Mutating a minibinder against ribosomal protein uL10

The target was large ribosomal subunit protein uL10 from Nitratidesulfovibrio vulgaris.

Target sequence: MNRSEKAAIIEQLKSRAEAASIAVVTDFKGMPVEELTRLRVKLRENGCEYHVVKNTLARIAFTGTAHEPIGTRFKENCAVALGFDDPVAVAKALTDFAKTSKLFAIRHGSLEGKALSADQVSDLAKLPSKPELLARALGTMNAVPTNFVSLFANIIRSLLYVLKDLESKKAAA

Starting binder sequence: DRFERLERLLEQARKIDKKAYRRLKKEFELAVAIIDSVDDEEMRSNMIKAMDELMDYMERILNQ

Here is the predicted structure of the unmutated complex.
């Protein structure tokens, strides 16, 4: 790959990364083309892009973007999922796919410029997606321990379940 | 006042379903406790916005 081709890949990825609300680094080593195709289709249905790039090019592309914190975590055969509209839906899609594929793993993420561990991406996936503003609110949690994020997410989920039940009771009356 | 709004909504819920009222009250109190424990001003503000959205949803249900 020559310098011009590398520069084009970097600029394209940088442009998309700057527009993305969530970026998730994944491990896809050894995945069959058929599984990768299913993953890309599933992510596209959720308004998400999946990019397989060399780690050095990805690191350069993420420098200067809100998602720069994950740039130093690109190692070996990694790919990045970029989500634009609904970070919870993206996190759910990736987490669900990881449950069904032995070769696919979530490594790290970035939400609105805040670094997320693999566990934090999984916690994000557990949130109800209807209140999209809740996902954005949680994405600014830079210094909060993972247990606070998980605890708050569980409270939101519990509140939504109770409110849904109450709504059903009013409708049935 | 946000506290007054929450108390009003909880009392409305109590009139419909006492079990739902108890659960909502407990969960909102836990959420407030977590918000008060967060030092990051931006994150606290975002958590408060999330609670406001839940109160908006609750109010919509109760006023149907």
């Amino acid at each position: 790959m020559n310098r011009s081709e590398k520069a084009a890949i970097i600029e394209q990825l940088k442009s998309r990364a700057e527009a993305a609300s969530i970026a998730v680094v994944t491990d896809f080593k050894g995945m069959p083309v058929e599984e990768l195709t299913r993953l890309r289709v599933k992510l596209r249905e959720n308004g998400c892009e999946y990019h397989v790039v060399k780690n050095t090019l990805a690191r350069i592309a993420f420098t200067g973007t809100a998602h720069e914190p994950i740039g130093t975590r690109f190692k070996e055969n990694c790919a990045v999922a970029l989500g634009f509209d609904d970070p919870v839906a993206v996190a759910k899609a990736l987490t669900d796919f990881a449950k069904t594929s032995k070769l696919f793993a979530i490594r790290h993420g970035s939400l609105e410029g805040k670094a997320l561990s693999a566990d934090q991406v999984s916690d994000l996936a557990k949130l109800p997606s209807k209140p999209e503003l809740l996902a954005r609110a949680l994405g600014t949690m830079n210094a909060v321990p993972t247990n606070f994020v998980s605890l708050f997410a569980n409270i939101i989920r519990s509140l939504l379940y109770v409110l849904k039940d109450l709504e059903s009771k009013k409708a049935a009356a | 006042d946000r506290f007054e709004r929450l108390e009003r909504l909880l009392e409305q819920a109590r009139k419909i379903d006492k079990k739902a009222y108890r659960r909502l009250k407990k969960e909102f109190e836990l959420a407030v406790a977590i918000i008060d424990s967060v030092d990051d001003e931006e994150m606290r503000s975002n958590m408060i916005k999330a609670m406001d959205e839940l109160m908006d949803y609750m109010e919509r249900i109760l006023n149907q």

All structures and binding effects described here were computed, and none was measured.

Round 1 introduced A20I and E27D in binder helix 2 and Y57R in helix 3. A20 had grazed target V162 and L166, E27 had hydrogen-bonded to target S158 and touched L159, and Y57 had rested on target L160 and L163 while hydrogen-bonding to E167. The trio was flagged as a predicted affinity gain and was kept. I20 lay against target D165, L166 and K169, D27 retained both partners, and R57 kept the leucines but lost the hydrogen bond. Isoleucine plausibly filled space that alanine had left empty, although its contribution was not isolated.

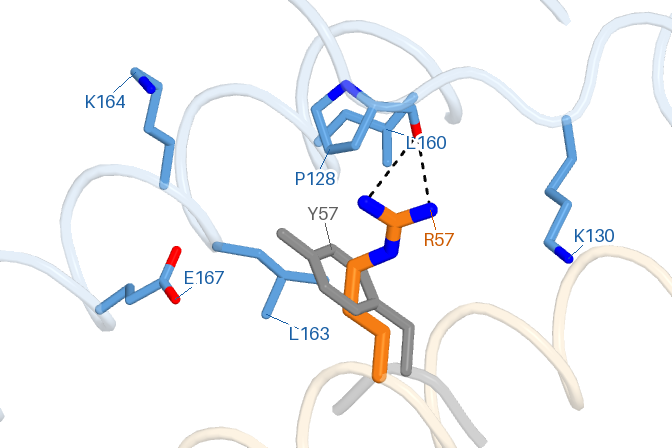
Y57R near target L160, L163 and E167, with the old side chain gray, the new one orange and target residues blue. The close-ups each come from a single predicted structure, whose polar contacts are dashed; the text goes by what most predictions agree on, which may be fewer bonds.

Round 2 tried I34V in helix 2, where isoleucine had touched target L151 and F152. The computed effect on binding was neutral, and I34 stayed. Valine reached both residues, suggesting that this hydrophobic contact could spare a carbon.

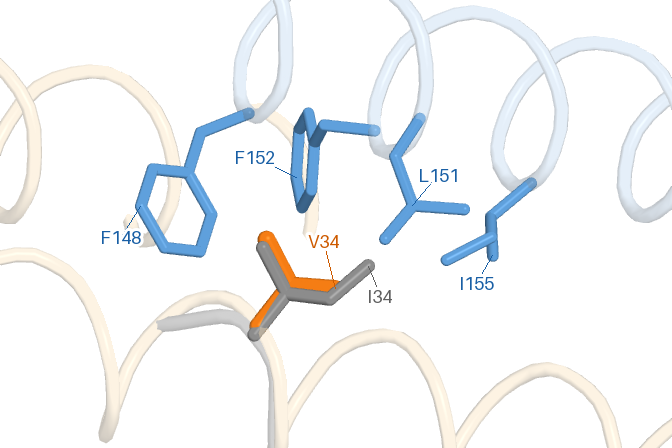
I34V beside target F148, L151, F152 and I155.

Round 3 combined I20K and L30M in helix 2 with N46G in helix 3. I20 had contacted target D165, L166 and K169, L30 had brushed target I155, and N46 had lacked a consistent partner. The outcome was a probable large impairment, and the set was dropped. The binder could not be placed reliably. Lysine may have been repelled by target K169, or glycine may have loosened helix 3, but no contacts were available to settle this.

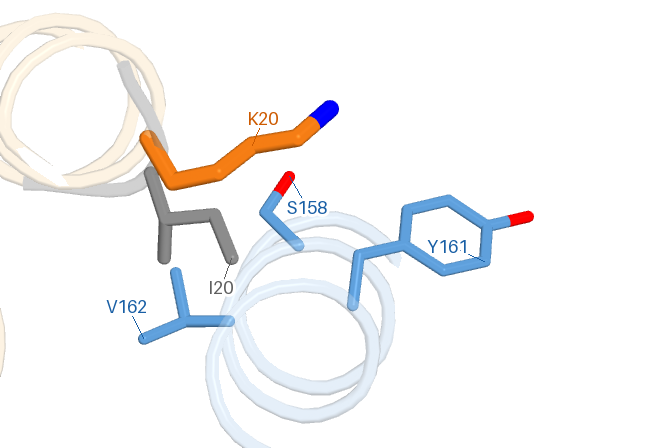
I20K with target S158, Y161 and V162.

Round 4 made L54M in helix 3, where leucine had sat against target I156, L159 and L160. The variant was predicted to be slightly affinity-enhancing and became the best design so far. Methionine had the same partners, so the contacts did not explain the gain; its flexible chain may have fitted them more comfortably.

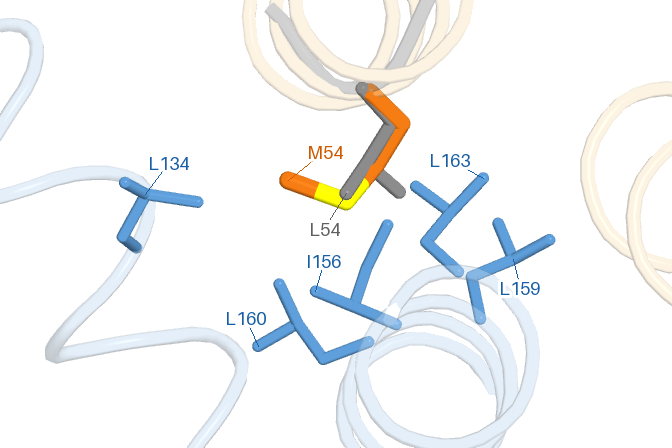
L54M among target I156, L159 and L160.

Round 5 tested E53I at a helix 3 position that then had no regular contact with the target. Relative to the best design so far, it was predicted to bind about the same, and it was set aside. Isoleucine found no partner either, which probably left its hydrophobic surface unused.

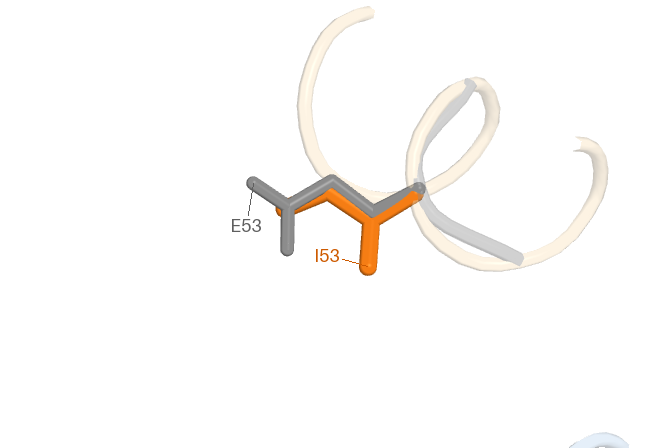
E53I, with no target residue near enough to draw.

Round 6 brought together L30M and A33M in helix 2 and S45A in helix 3. Only L30 had consistently met the target, at I155. The set was flagged as a possible no-op for computed affinity and was not kept. M30 still touched target I155, while M33 and A45 remained unengaged, so the mutations apparently added little.

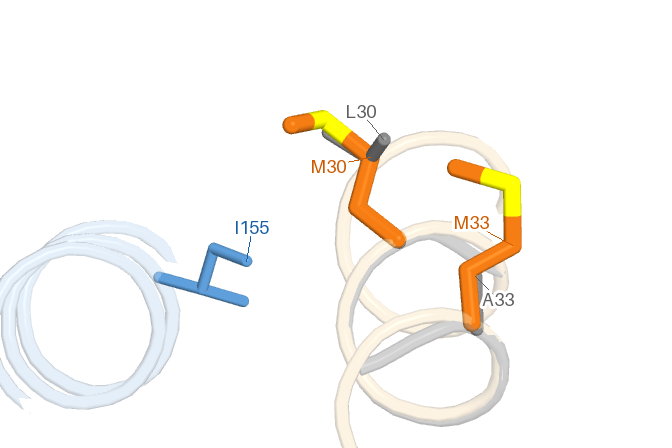
L30M and A33M with target I155.

Round 7 joined I34V to A50T and E53M in helix 3. I34 had by then touched target F148, L151 and F152, A50 had touched target F152, and E53 had been free. The modelled effect on binding was neutral, and none was carried forward. V34 added target L134, T50 added target I156, and M53 found no lasting partner. The added contacts may have been too marginal to matter.

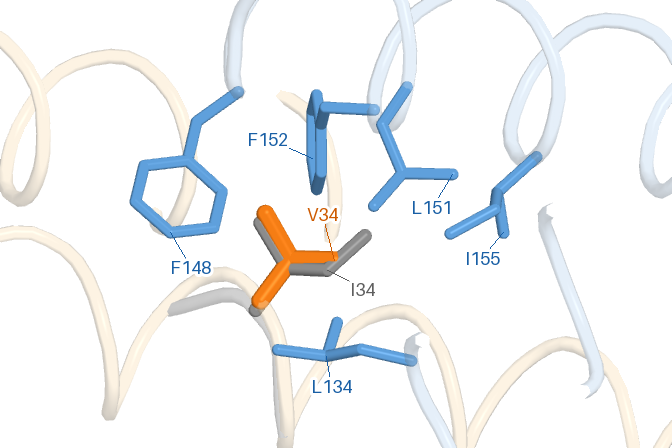
I34V with target L134, F148, L151 and F152.

Round 8 introduced K26R and S37M in helix 2 and M58L in helix 3. K26 had lacked a stable partner, S37 had touched target F148, and M58 had touched target L163. The prediction was a slight improvement, and all three were kept. Each position's partners were unchanged, but the binder shifted, bringing I34 onto target I155 and giving I61 a backbone hydrogen bond to target K170. Methionine may have suited the aromatic ring better than serine, though no single mutation could be credited.

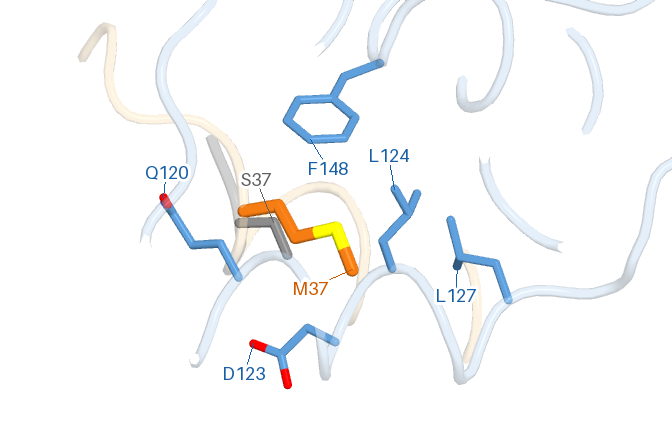
S37M near target L124, L127 and F148.

Round 9 made A50M in helix 3, where alanine had reached only target F152. The variant came out as slightly affinity-enhancing in the prediction and was adopted. M50 retained that contact and extended to target L133, R136, A137 and I156. Its long, unbranched chain appeared to bridge two helical stretches of the target. Nearby, binder N46 gained a hydrogen bond to the backbone of target R136.

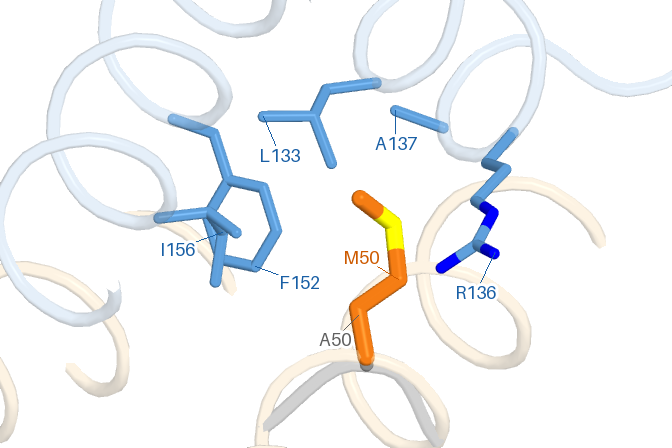
A50M among target L133, R136, A137, F152 and I156.

Round 10 returned to I34V, with isoleucine now lying against target L151, F152 and I155. Compared with the best design so far, it was expected to bind about equally, and I34 remained. Valine exchanged target I155 for F148, apparently an even trade between hydrophobic contacts.

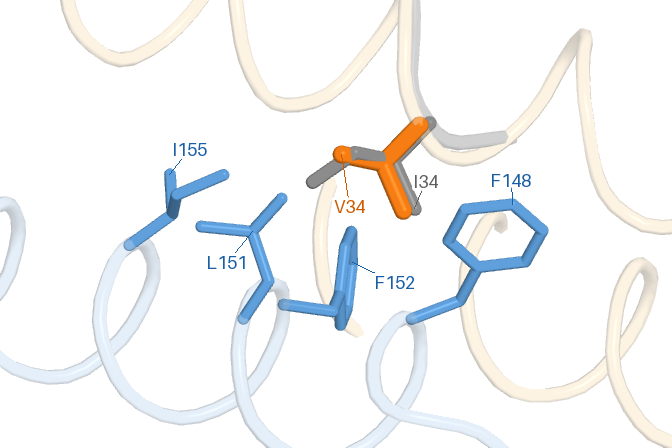
I34V alongside target F148, L151, F152 and I155.

Round 11 combined R23V in helix 2 with M50V and L62K in helix 3. R23 had touched target V162 and formed a salt bridge with D165, M50 had spanned the patch around target A137 and F152, and L62 had made a backbone hydrogen bond to target K170. The set was flagged as a large predicted affinity loss and was discarded. No trustworthy bound arrangement emerged. Valine could supply neither arginine's charge nor methionine's reach, and it is a weaker helix former, but the cause remained uncertain.

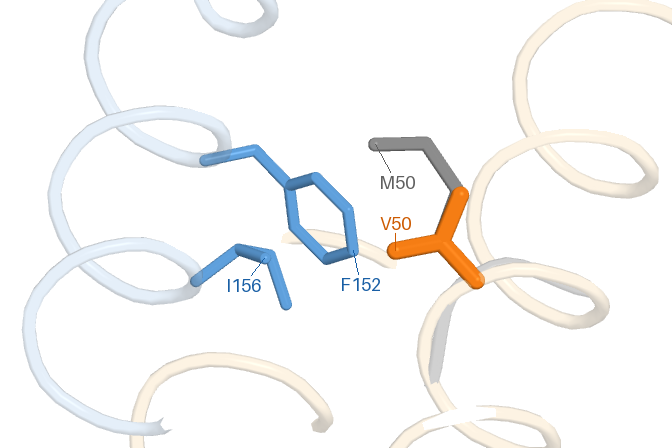
M50V with target F152 and I156.

Round 12 placed R44K, M50I and E53I in helix 3. R44 had been unengaged, M50 had held its bridging contacts, and E53 had by now formed a salt bridge with target R136. The computed effect on binding was detrimental, and the mutations were dropped. K44 stayed free, I50 reached only target F152 and I156, and I53 lost the salt bridge while meeting target L111, E112 and K114. A weaker hold around target R136 was a likely reason. E53I had been neutral before that salt bridge appeared, so the loss could not be assigned to M50I alone.

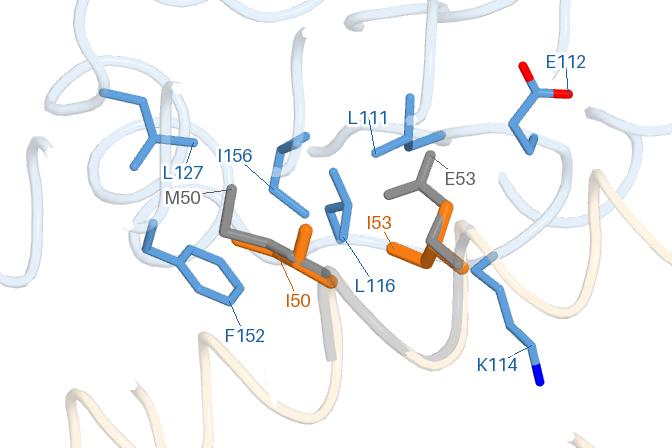
M50I and E53I with target L111, E112, K114, F152 and I156.

Round 13 tested I61E near the end of helix 3. Isoleucine had lain against target L163, L166 and E167, with a backbone hydrogen bond to K170. Modelling indicated a probable impairment, and I61 stayed. Glutamate kept the backbone bond but lost target L163 and put a negative charge beside target E167. Lost hydrophobic packing and charge repulsion probably both contributed.

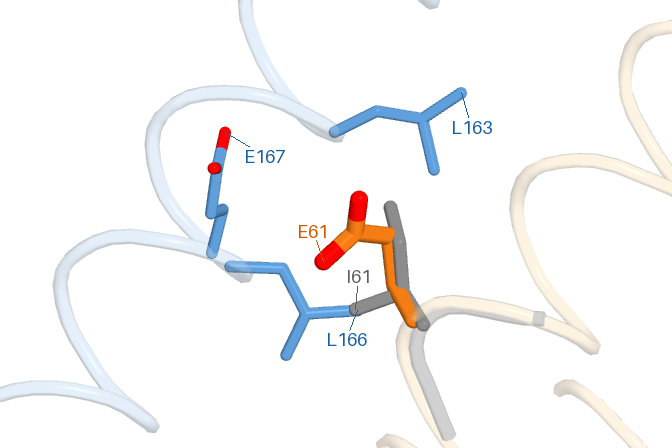
I61E beside target L163, L166 and E167.

Round 14 combined D27Y in helix 2 with K49E and the reversion R57Y in helix 3. D27 had hydrogen-bonded to target S158 and touched L159, K49 had lacked a partner, and R57 had rested on target L160 and L163. The variant was predicted to be affinity-preserving and was not adopted. Y27 traded the hydrogen bond for packing against target S158, L159 and V162, E49 skimmed target R136, and Y57 regained its bond to target E167. Either these positions were tolerant or gains and losses cancelled.

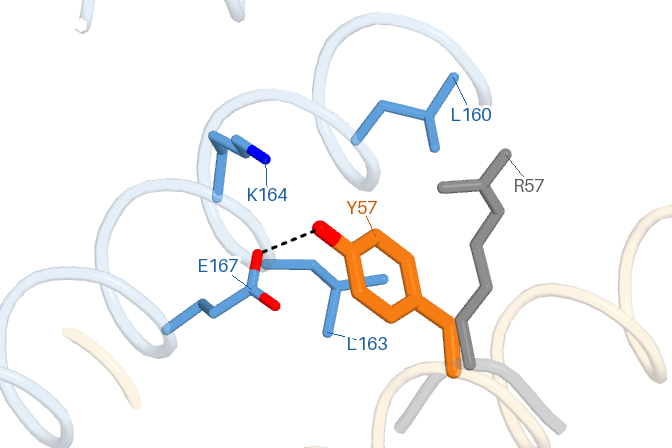
R57Y near target L160, L163, K164 and E167.

Round 15 tried L30M alone in helix 2, where leucine had contacted target I155. Relative to the best design so far, predicted binding was about the same, and L30 was retained. Methionine met the same residue, suggesting that either hydrophobic side chain served.

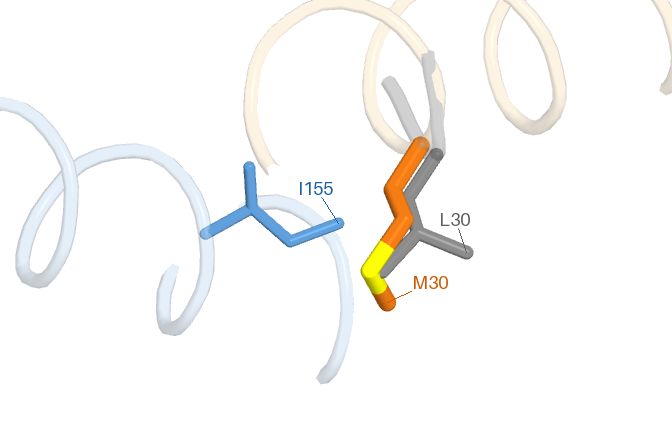
L30M next to target I155.

Round 16 made R23N and D27L in helix 2 and Q64G at the binder's C terminus. R23 had touched target V162 and paired with D165, D27 had engaged target S158 and L159, and Q64 had made a backbone hydrogen bond to target K170. The set was flagged as a possible slight loss of computed affinity and was left out. N23 kept only target V162, L27 lay against target I155, S158 and L159 without a hydrogen bond, and G64 scarcely reached target K170. The missing polar interactions may have outweighed the added packing.

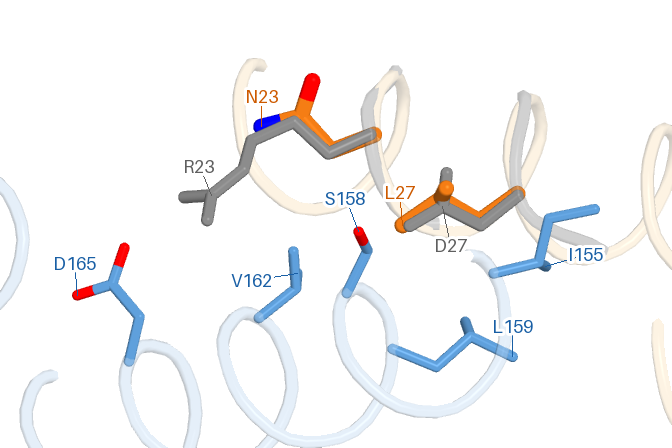
D27L and R23N with target I155, S158, L159, V162 and D165.

The best design overall came from round 9 and carried A20I, K26R, E27D, S37M, A50M, L54M, Y57R and M58L. It was predicted to bind far better than the starting design, with moderate confidence in the modelled interface.

Final binder sequence: DRFERLERLLEQARKIDKKIYRRLKRDFELAVAIIDMVDDEEMRSNMIKMMDEMMDRLERILNQ

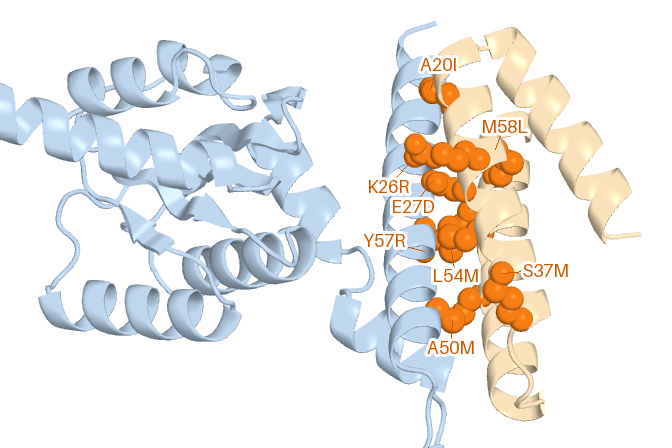
The final complex, with the target pale blue, the binder pale orange and side chains changed from the start shown as orange spheres.

Overall, the predictions favored a hydrophobic face on binder helices 2 and 3, laid along the target helix from F148 to L166. Binder I34, I35, M37 and M47 covered the region around target F148 and F152, while L24, F28, M54 and L58 covered that around target L159 and L163. Single mutations supported methionine at binder positions 50 and 54, each slightly, and isoleucine over glutamate at 61. Isoleucine at 20 and methionine at 37 were supported only in combination. Position 34 accepted isoleucine or valine, and position 30 leucine or methionine.

Around that face, the favored design had salt bridges from binder D17, R23 and E53 to target K169, D165 and R136, respectively, though their separate value was not established. The predictions argued most directly against a negative charge at binder position 61, beside target E167. More tentatively, they disfavored combinations that put a β-branched residue in place of M50, removed R23, or paired lysine at 20 with glycine in helix 3.